Client: The target is a bacterial polymer-forming cytoskeletal protein, possibly a single domain of it, and the binder is a nanobody.

Target sequence: MSEGNPKGNLFVGAGVTANGTMTAPGLIVIDGAVDGVLNASAIDITRNGIVKGETTATNIRVAGQLMNTSTAHQSLLIEATGEVTGDITYGDLEIQKGGNISGTIISTPPKR

Starting nanobody, numbered sequentially along the chain: EVQLVESGGGLVQAGGSLRLSCVASGITLRNLILAWYRQPPGNERDWVATIHEEDEFYADSVKGRFTVSRDNAKNTLYLQMNSLEPEDTATYYCWDMDNLIWGQGTLVTVSS

Computed backbone of the complex, before any changes:
């Protein structure tokens, strides 16, 4: 492990506002504000994180706000403080008591 | 079968230090997206730090005071906590974001 290069991770820290398209093969952590397109293997939107636009990952965890269009190919986890709105597609959904999901919601099971 | 077990918590005075350990069994931590979260008494779980490959990310509240690290030979994730403050009082959990596994937690109490 100490020999490998990073697989491409991205961190948007608190107080940062970012606009545009961001693609990371590994992990994106959002602790600030993003307006645009996020693509990663995993996306973690912390309690301070605010994301709107198009978000796509295998696994998405939301403790802040995720708006507009989101796709979690495998798992979407909404924490007690999390709010996910808009056009939402997921494989599996877990939502903690207090979390909120609303809008157009599509579950994509392996097959019919 | 697959377990993450935290240890190292306890009572410490403000300004002190603790090192938390998270030992994995049934999985190998190498290359995983691993994180520390904490849940203060009566509050929701908050992000502390994340490590993936050689990249480390920290919440603003702990940056400069906490260090996350991984020892692949011991299959162990660490959190070194320095300059502890009463607001750091919480149950600390390790999290494996790739396999969606949480540890049981270890309590840290920081007294003034």
């Amino acid at each position: 492990m100490s020999e490998g290069n990073p697989k491409g991770n991205l961190f948007v820290g608190a107080g940062v506002t970012a606009n545009g398209t961001m693609t990371a093969p590994g992990l994106i952590v959002i602790d600030g504000a993003v307006d645009g397109v996020l693509n990663a293997s995993a996306i973690d939107i912390t309690r301070n994180g605010i994301v709107k636009g198009e978000t796509t990952a295998t696994n998405i965890r939301v403790a802040g706000q995720l708006m507009n269009t989101s796709t979690a190919h495998q798992s979407l986890l909404i924490e007690a403080t999390g709010e996910v709105t808009g056009d939402i597609t997921y494989g599996d959904l877990e939502i903690q008591k207090g979390g909120n999901i609303s809008g157009t919601i599509i579950s994509t099971p392996p097959k019919r | 079968e697959v377990q993450l077990v935290e240890s190292g918590g306890g009572l410490v005075q403000a300004g002190g230090s603790l090192r938390l350990s998270c030992v994995a069994s049934g999985i190998t931590l190498r290359n995983l997206i691993l994180a520390w979260y904490r849940q203060p008494p009566g509050n929701e779980r908050d992000w502390v730090a994340t490590i993936h490959e050689e990249d480390e990310f920290y919440a603003d509240s702990v940056k400069g005071r906490f260090t996350v690290s991984r020892d692949n030979a011991k299959n162990t994730l660490y959190l070194q906590m320095n300059s502890l403050e009463p607001e750091d009082t919480a149950t600390y959990y390790c999290w494996d974001m790739d396999n969606l596994i949480w540890g049981q937690g270890t309590l840290v109490t920081v007294s003034s």

Where does it sit?

Consultant: It lies across several target strands and nearby loops. Binder Trp47, Phe57, Ile33 and Met97 cover a largely nonpolar patch formed by target Phe11, Val29, Leu27 and Ala42. Around this, binder His52 and Asp55 hydrogen-bond to target Asn9, Tyr37 to target Asp44 and Arg61, and Asp46 forms a salt bridge with target Arg47. All structures and binding outcomes here are computed, and none has been tested experimentally. Each round is compared with the reference, the best design so far.

Client: What does M97N do in the first round?

Consultant: It underperforms in silico. Met97, in the binder's CDR3, rests against target Ala42 and Asp44, whereas the Asn variant cannot be placed on the target with confidence. A short, polar side chain probably covers that surface too poorly.

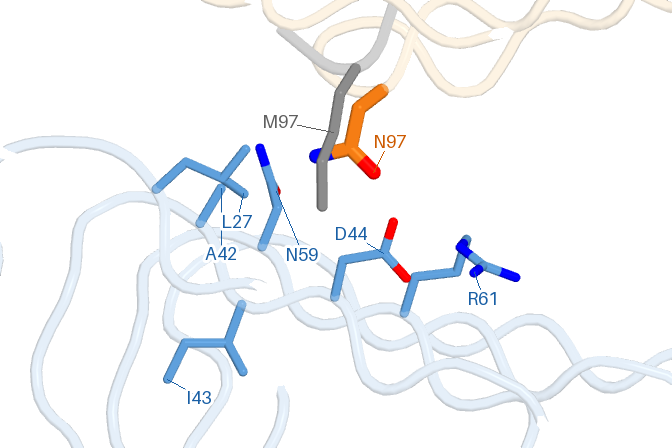
M97N near target Ala42 and Asp44, with the old side chain in gray, the new one in orange and target residues in blue. The close-ups each come from a single predicted structure, whose polar contacts are dashed; the description keeps to bonds found in a majority of the models.

Client: And D55Y, in CDR2?

Consultant: That is computed to be strongly unfavorable. Binder Asp55 hydrogen-bonds to target Asn9, and with Tyr there is no reliable model of the complex. The bulky ring may not fit where a small polar group meets Asn9.

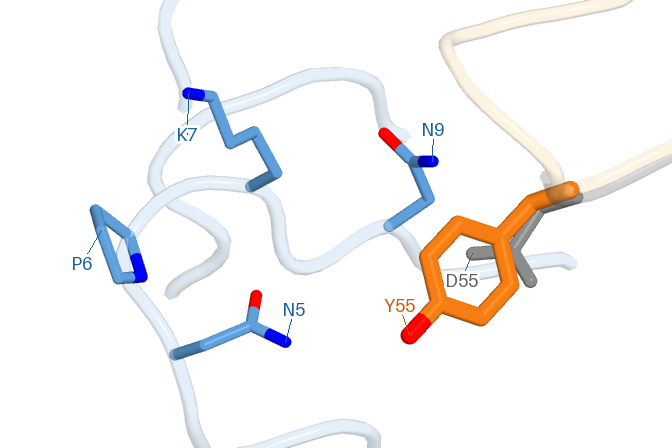
D55Y beside target Lys7 and Asn9.

Client: What about F57Y together with L100A?

Consultant: The pair underperforms the reference in silico. Binder Phe57 lies against target Asn9 and Phe11, while Leu100 in CDR3 only grazes target Ser75. The variant's placement is uncertain, so I cannot separate the added hydroxyl at 57 from the shortened side chain at 100.

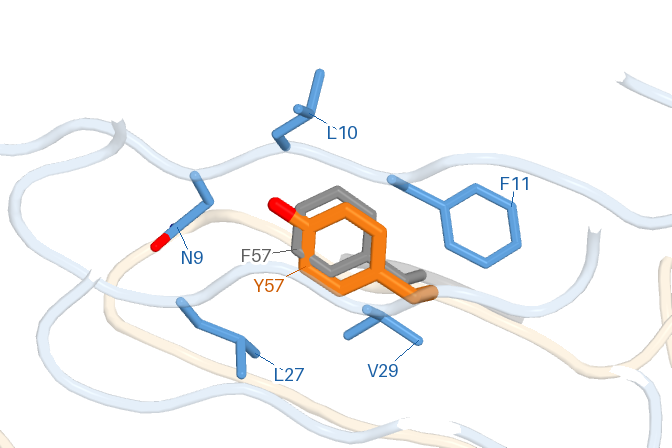
F57Y near target Asn9, Phe11 and Val29.

Client: How does E54D fare?

Consultant: It is computed to be neutral. Neither Glu nor Asp at this CDR2 position keeps a steady contact with the target, so shortening the side chain while retaining its charge plausibly matters little.

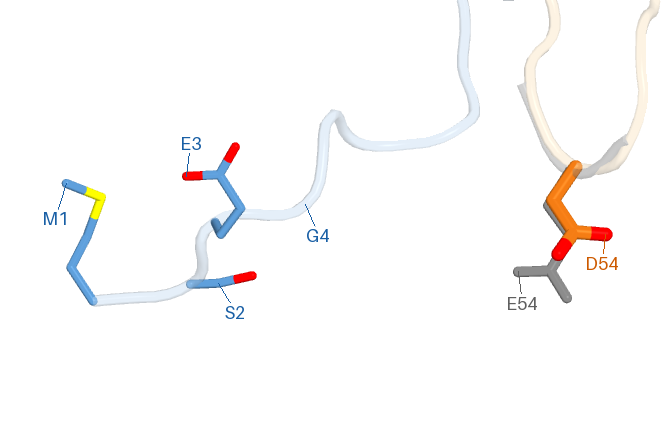
E54D near the target's N-terminal residues Met1 to Gly4.

Client: Next is Y58R.

Consultant: In silico, it performs about as well as the reference. Tyr and Arg at this CDR2 position both just brush target Phe11. Binder Glu53 stops leaning on target Lys7, with no evident cost.

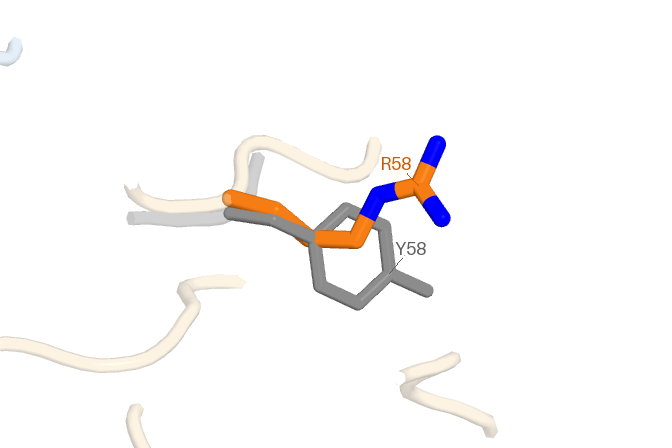
Y58R, with no target residue close enough to be drawn.

Client: And the opposite charge, Y58D?

Consultant: The computed effect is again negligible, and Asp has the same faint contact with target Phe11. Since aromatic, positive and negative side chains fare alike, position 58 appears to contribute little to the interface.

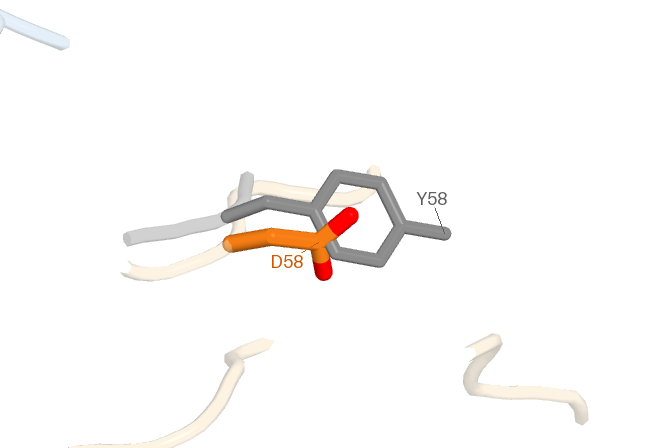
Y58D, with no target residue within drawing range.

Client: What happens with I33P, in CDR1?

Consultant: It outperforms the reference in silico and takes its place. Binder Ile33 sits against target Leu27, which Pro scarcely reaches. However, binder Met97 now packs against Leu27, Thr50 against target Val29, and Asp55 against target Asn9. The benefit may therefore be indirect, with the compact, rigid proline letting its neighbors settle closer.

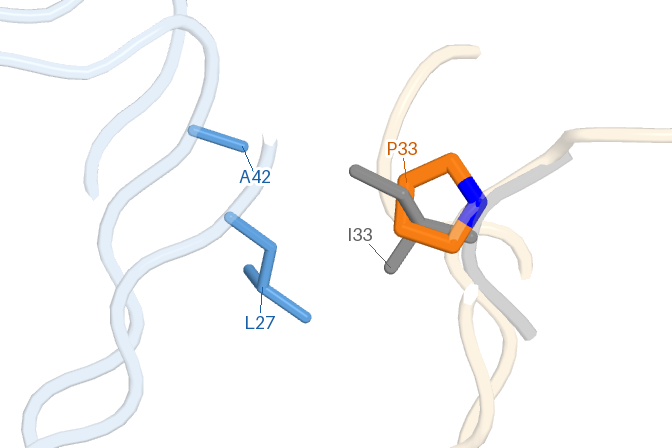
I33P next to target Leu27 and Ala42.

Client: With Pro33 in place, what do N31Q and F57G do together?

Consultant: They are computed to be unfavorable. CDR1 position 31 has no steady target contact as either Asn or Gln. Binder Phe57 spans target Asn9, Phe11 and Val29, but Gly keeps only a trace of contact with Phe11. Binder Trp47 also loses Phe11, although Thr50 picks it up. Removing the ring is the likelier cause, though this round does not isolate it.

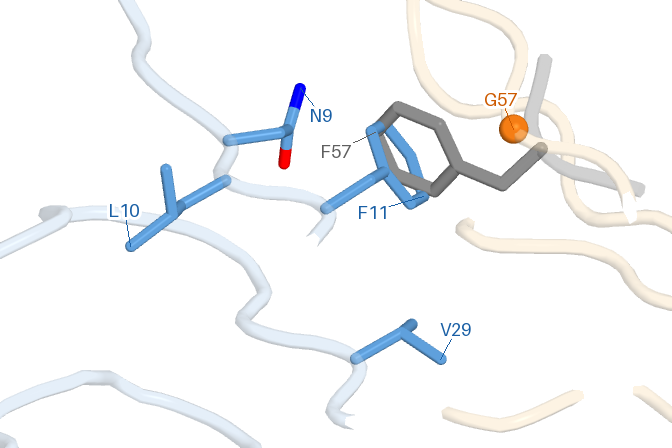
F57G opposite target Asn9, Phe11 and Val29.

Client: Does the charge reversal E53R matter?

Consultant: It makes little difference in silico. Binder Glu53 in CDR2 skims target Lys7, and Arg skims target Pro6 instead. These fringe contacts seem too slight for the charge to count.

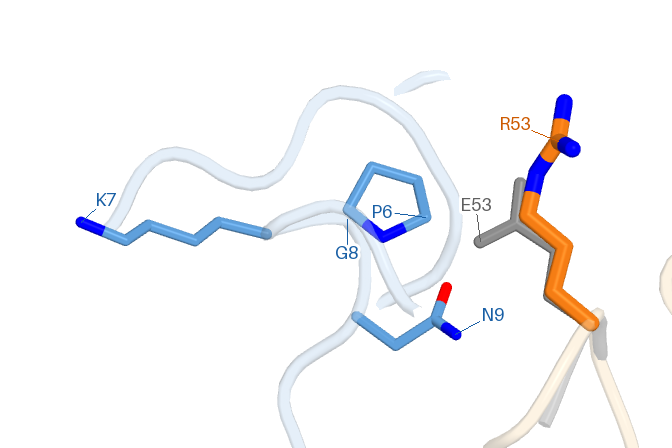
E53R alongside target Pro6 and Lys7.

Client: What about D55S with D98N?

Consultant: Together they underperform by a wide margin in silico. In the reference, binder Asp55 hydrogen-bonds to and rests on target Asn9, while Asp98 in CDR3 has a backbone hydrogen bond with target Asn59. The variant yields no dependable bound arrangement. Each substitution removes a negative charge, but this round cannot assign the loss to either.

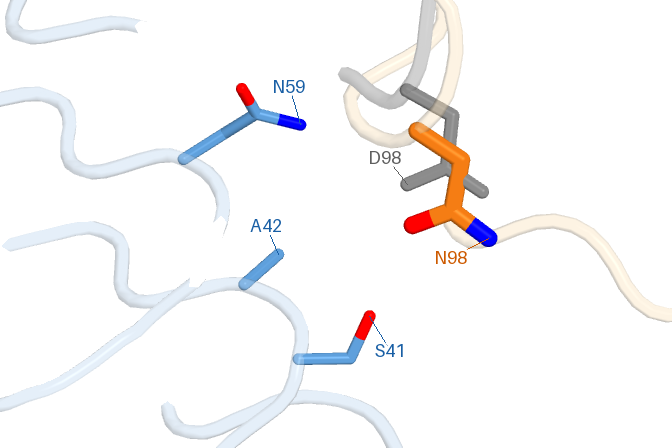
D98N near target Ser41, Ala42 and Asn59.

Client: And F57I by itself?

Consultant: The substitution is computed to be highly unfavorable. Of Phe57's target partners, Asn9, Phe11 and Val29, Ile retains only Phe11. Binder Thr50 also loses its packing on Val29, and Asp55 its packing on Asn9. Ile is hydrophobic too, so shape seems to matter: a short, branched side chain may be unable to lie across this patch.

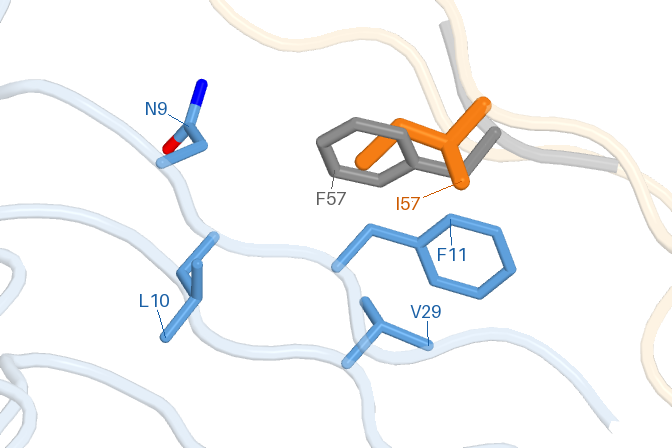
F57I facing target Asn9, Phe11 and Val29.

Client: How does M97H compare?

Consultant: It roughly matches the reference in silico, so Met stays. Like Met97, His lies against target Leu27 and Asp44. It adds a hydrogen bond to Asp44, and binder Phe57 gains contact with target Leu10. An extra hydrogen bond need not bring a net gain, perhaps because the polar groups must give up water to form it.

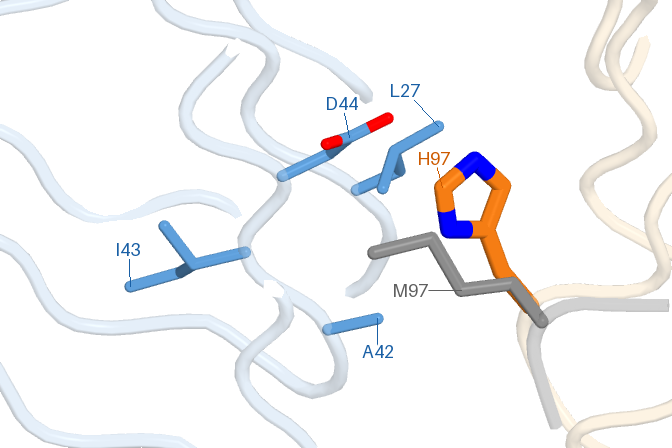
M97H beside target Leu27 and Asp44.

Client: What comes of P33I with H52V?

Consultant: That combination is computed to be very unfavorable. Binder Pro33 lightly touches target Leu27, while His52 in CDR2 rests on target Asn9 and makes both backbone and side-chain hydrogen bonds with it. The variant has no trustworthy placement. Ile33 allows a bound model in the starting design, which casts suspicion on Val52 and its inability to make side-chain hydrogen bonds. Still, reversing the proline gain may contribute.

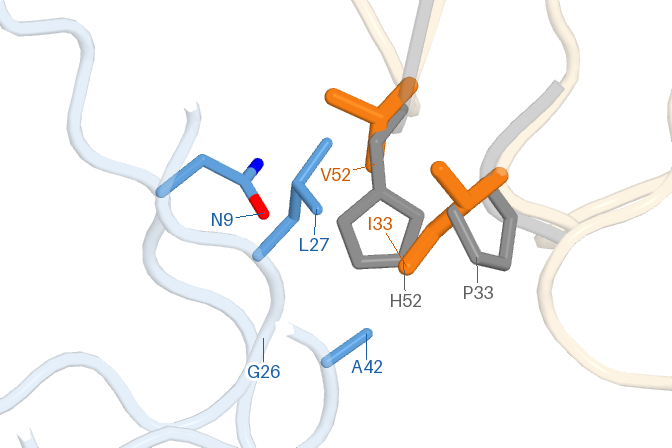
H52V and P33I near target Asn9, Gly26 and Leu27.

Client: And T50S, in CDR2?

Consultant: This one is computed to be favorable and becomes the reference. Binder Thr50 presses on target Val29, whereas Ser only grazes Val29 and Leu27. Meanwhile, binder Pro33 and His52 come to pack against Leu27. Dropping a methyl group may let the surfaces close together, even though binder Arg45 now approaches the like-charged target Arg61.

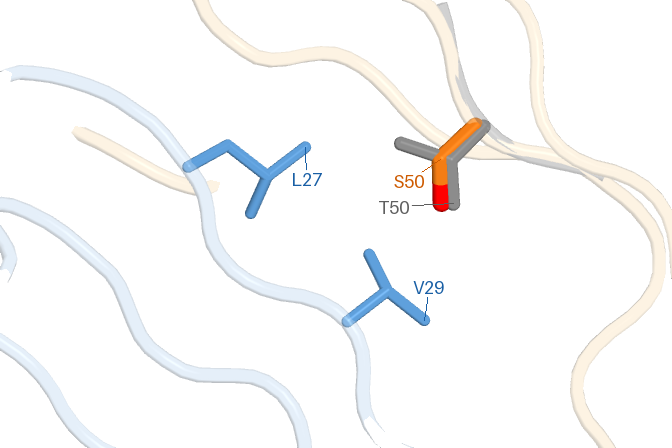
T50S opposite target Leu27 and Val29.

Client: On that background, what about P33M with M97W?

Consultant: The pair outperforms the reference by a large margin in silico, and both substitutions are carried forward. Binder Pro33 meets only target Leu27, while Met extends over Gly26, Leu27, Ser41 and Ala42. Binder Met97 rests on target Asp44, while Trp spreads across Leu27, Ala42, Ile43, Asp44, Asn59, Ile60 and Arg61, keeping the backbone hydrogen bond to Asn59. Binder Phe57 also gains target Leu10.

In exchange, binder Tyr37 loses its hydrogen bond to target Arg61, and His52 leaves target Gly26 and Leu27. A flexible chain and a broad ring probably bury this shared surface more fully, but neither can be credited alone.

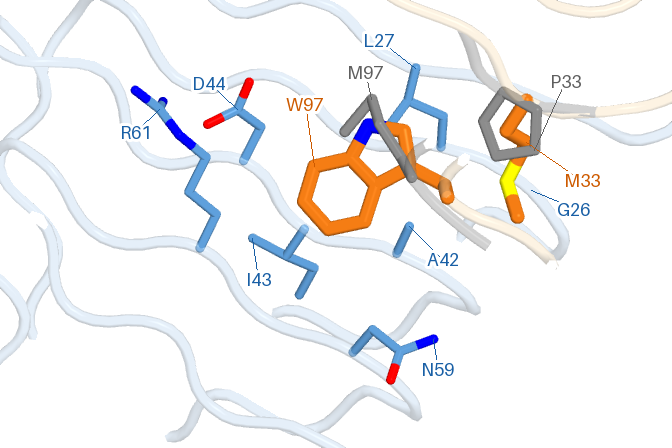
M97W and P33M against target Gly26, Leu27, Ala42, Asp44 and Asn59.

Client: How does M33L with F57L do against the new reference?

Consultant: It underperforms severely in silico. Binder Leu33 keeps target Gly26 and Leu27 but misses Ser41 and Ala42. Leu57 keeps target Phe11 but gives up Asn9, Leu10 and Val29. Elsewhere, binder Trp47 loses target Asp31, Trp97 loses target Ile43, and His52 loses its backbone hydrogen bond to Asn9. Both leucines seem to lack reach, though their shares of the loss are unknown.

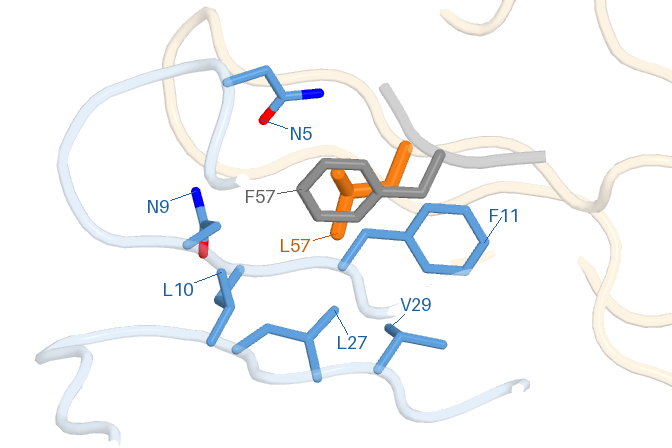
F57L near target Asn9, Leu10, Phe11 and Val29.

Client: What does L100I change?

Consultant: Its computed effect is about neutral. Binder Leu100 now lies against target Asn59 and Gln74, and Ile keeps Asn59 while trading Gln74 for Ser75. This edge of the site appears to accept either shape.

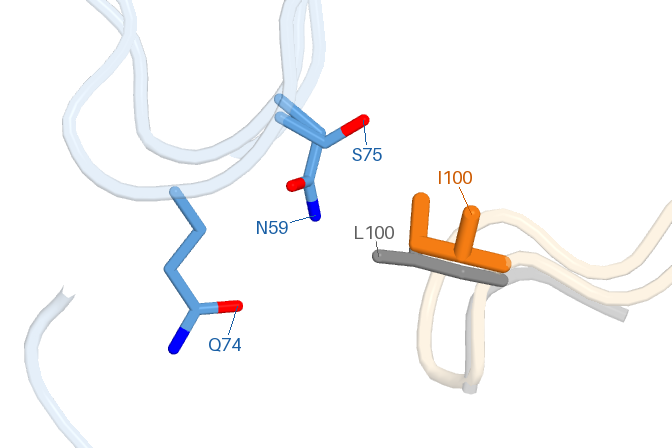
L100I next to target Asn59, Gln74 and Ser75.

Client: And F57M?

Consultant: It is on a par with the reference in silico, so Phe remains. Met drops target Asn9 and Leu10 but holds both Phe11 and Val29. Ile, Leu and Gly at this position all miss Val29, which suggests that bridging Phe11 and Val29 matters more than having an aromatic ring.

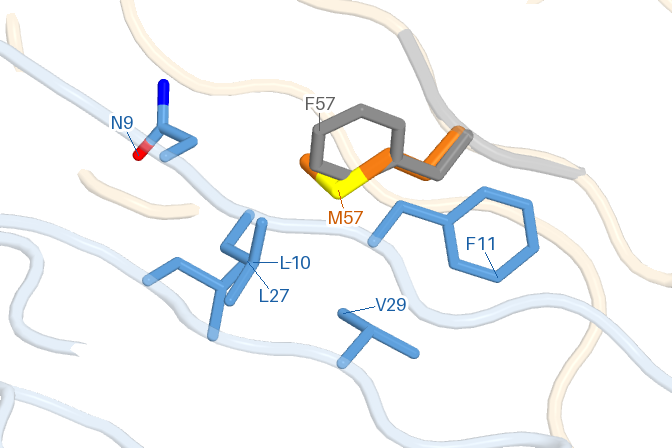
F57M beside target Phe11 and Val29.

Client: What about D55S alone?

Consultant: It is computed to be essentially neutral and is not carried forward. Like binder Asp55, Ser hydrogen-bonds to and rests on target Asn9, so the negative charge seems dispensable here. This points toward D98N, or the combination, in the earlier paired loss, although the reference has changed since then.

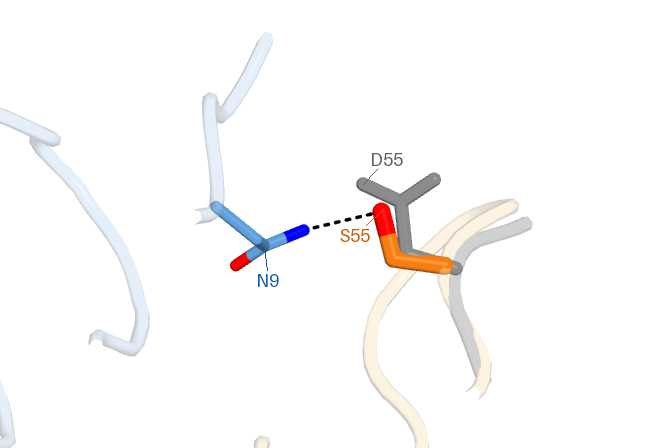
D55S next to target Asn9.

Client: Which design is best overall?

Consultant: The one with I33M, T50S and M97W relative to the start. It far outperforms the starting nanobody in silico, and its interface is predicted with confidence.

Final sequence: EVQLVESGGGLVQAGGSLRLSCVASGITLRNLMLAWYRQPPGNERDWVASIHEEDEFYADSVKGRFTVSRDNAKNTLYLQMNSLEPEDTATYYCWDWDNLIWGQGTLVTVSS

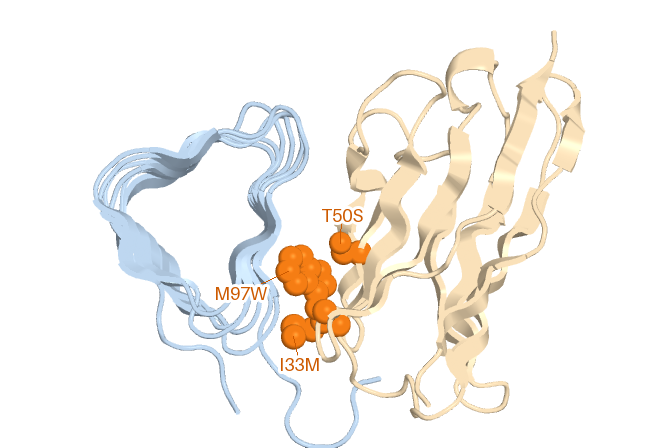
The final complex, with the target in pale blue, the binder in pale orange and the side chains that differ from the start as orange spheres.

Client: What does this target want from a binder?

Consultant: The predictions favor broad coverage of the surface around target Leu27 and Ala42, best supplied by binder Met33 and Trp97 together, with a small Ser at 50. At binder position 57 they favor Phe or Met, able to bridge target Phe11 and Val29. Target Asn9 is served by binder His52 and a small hydrogen-bonding residue, Asp or Ser, at 55.

The framework also contributes, though no round varies it: binder Trp47 covers target Phe11 and Val29, Tyr37 hydrogen-bonds to target Asp44, and Arg45 and Asp46 form salt bridges with target Glu79 and Arg47, respectively. Binder positions 53, 54 and 58 tolerate the substitutions tried, and 100 accepts Leu or Ile.

The predictions argue against Asn at 97, bulky Tyr at 55 and branched Ile at 57. With less certainty, because they appear only in paired substitutions, they also discourage Gly, Leu or Tyr at 57, Leu at 33, Val at 52, Asn at 98 and Ala at 100.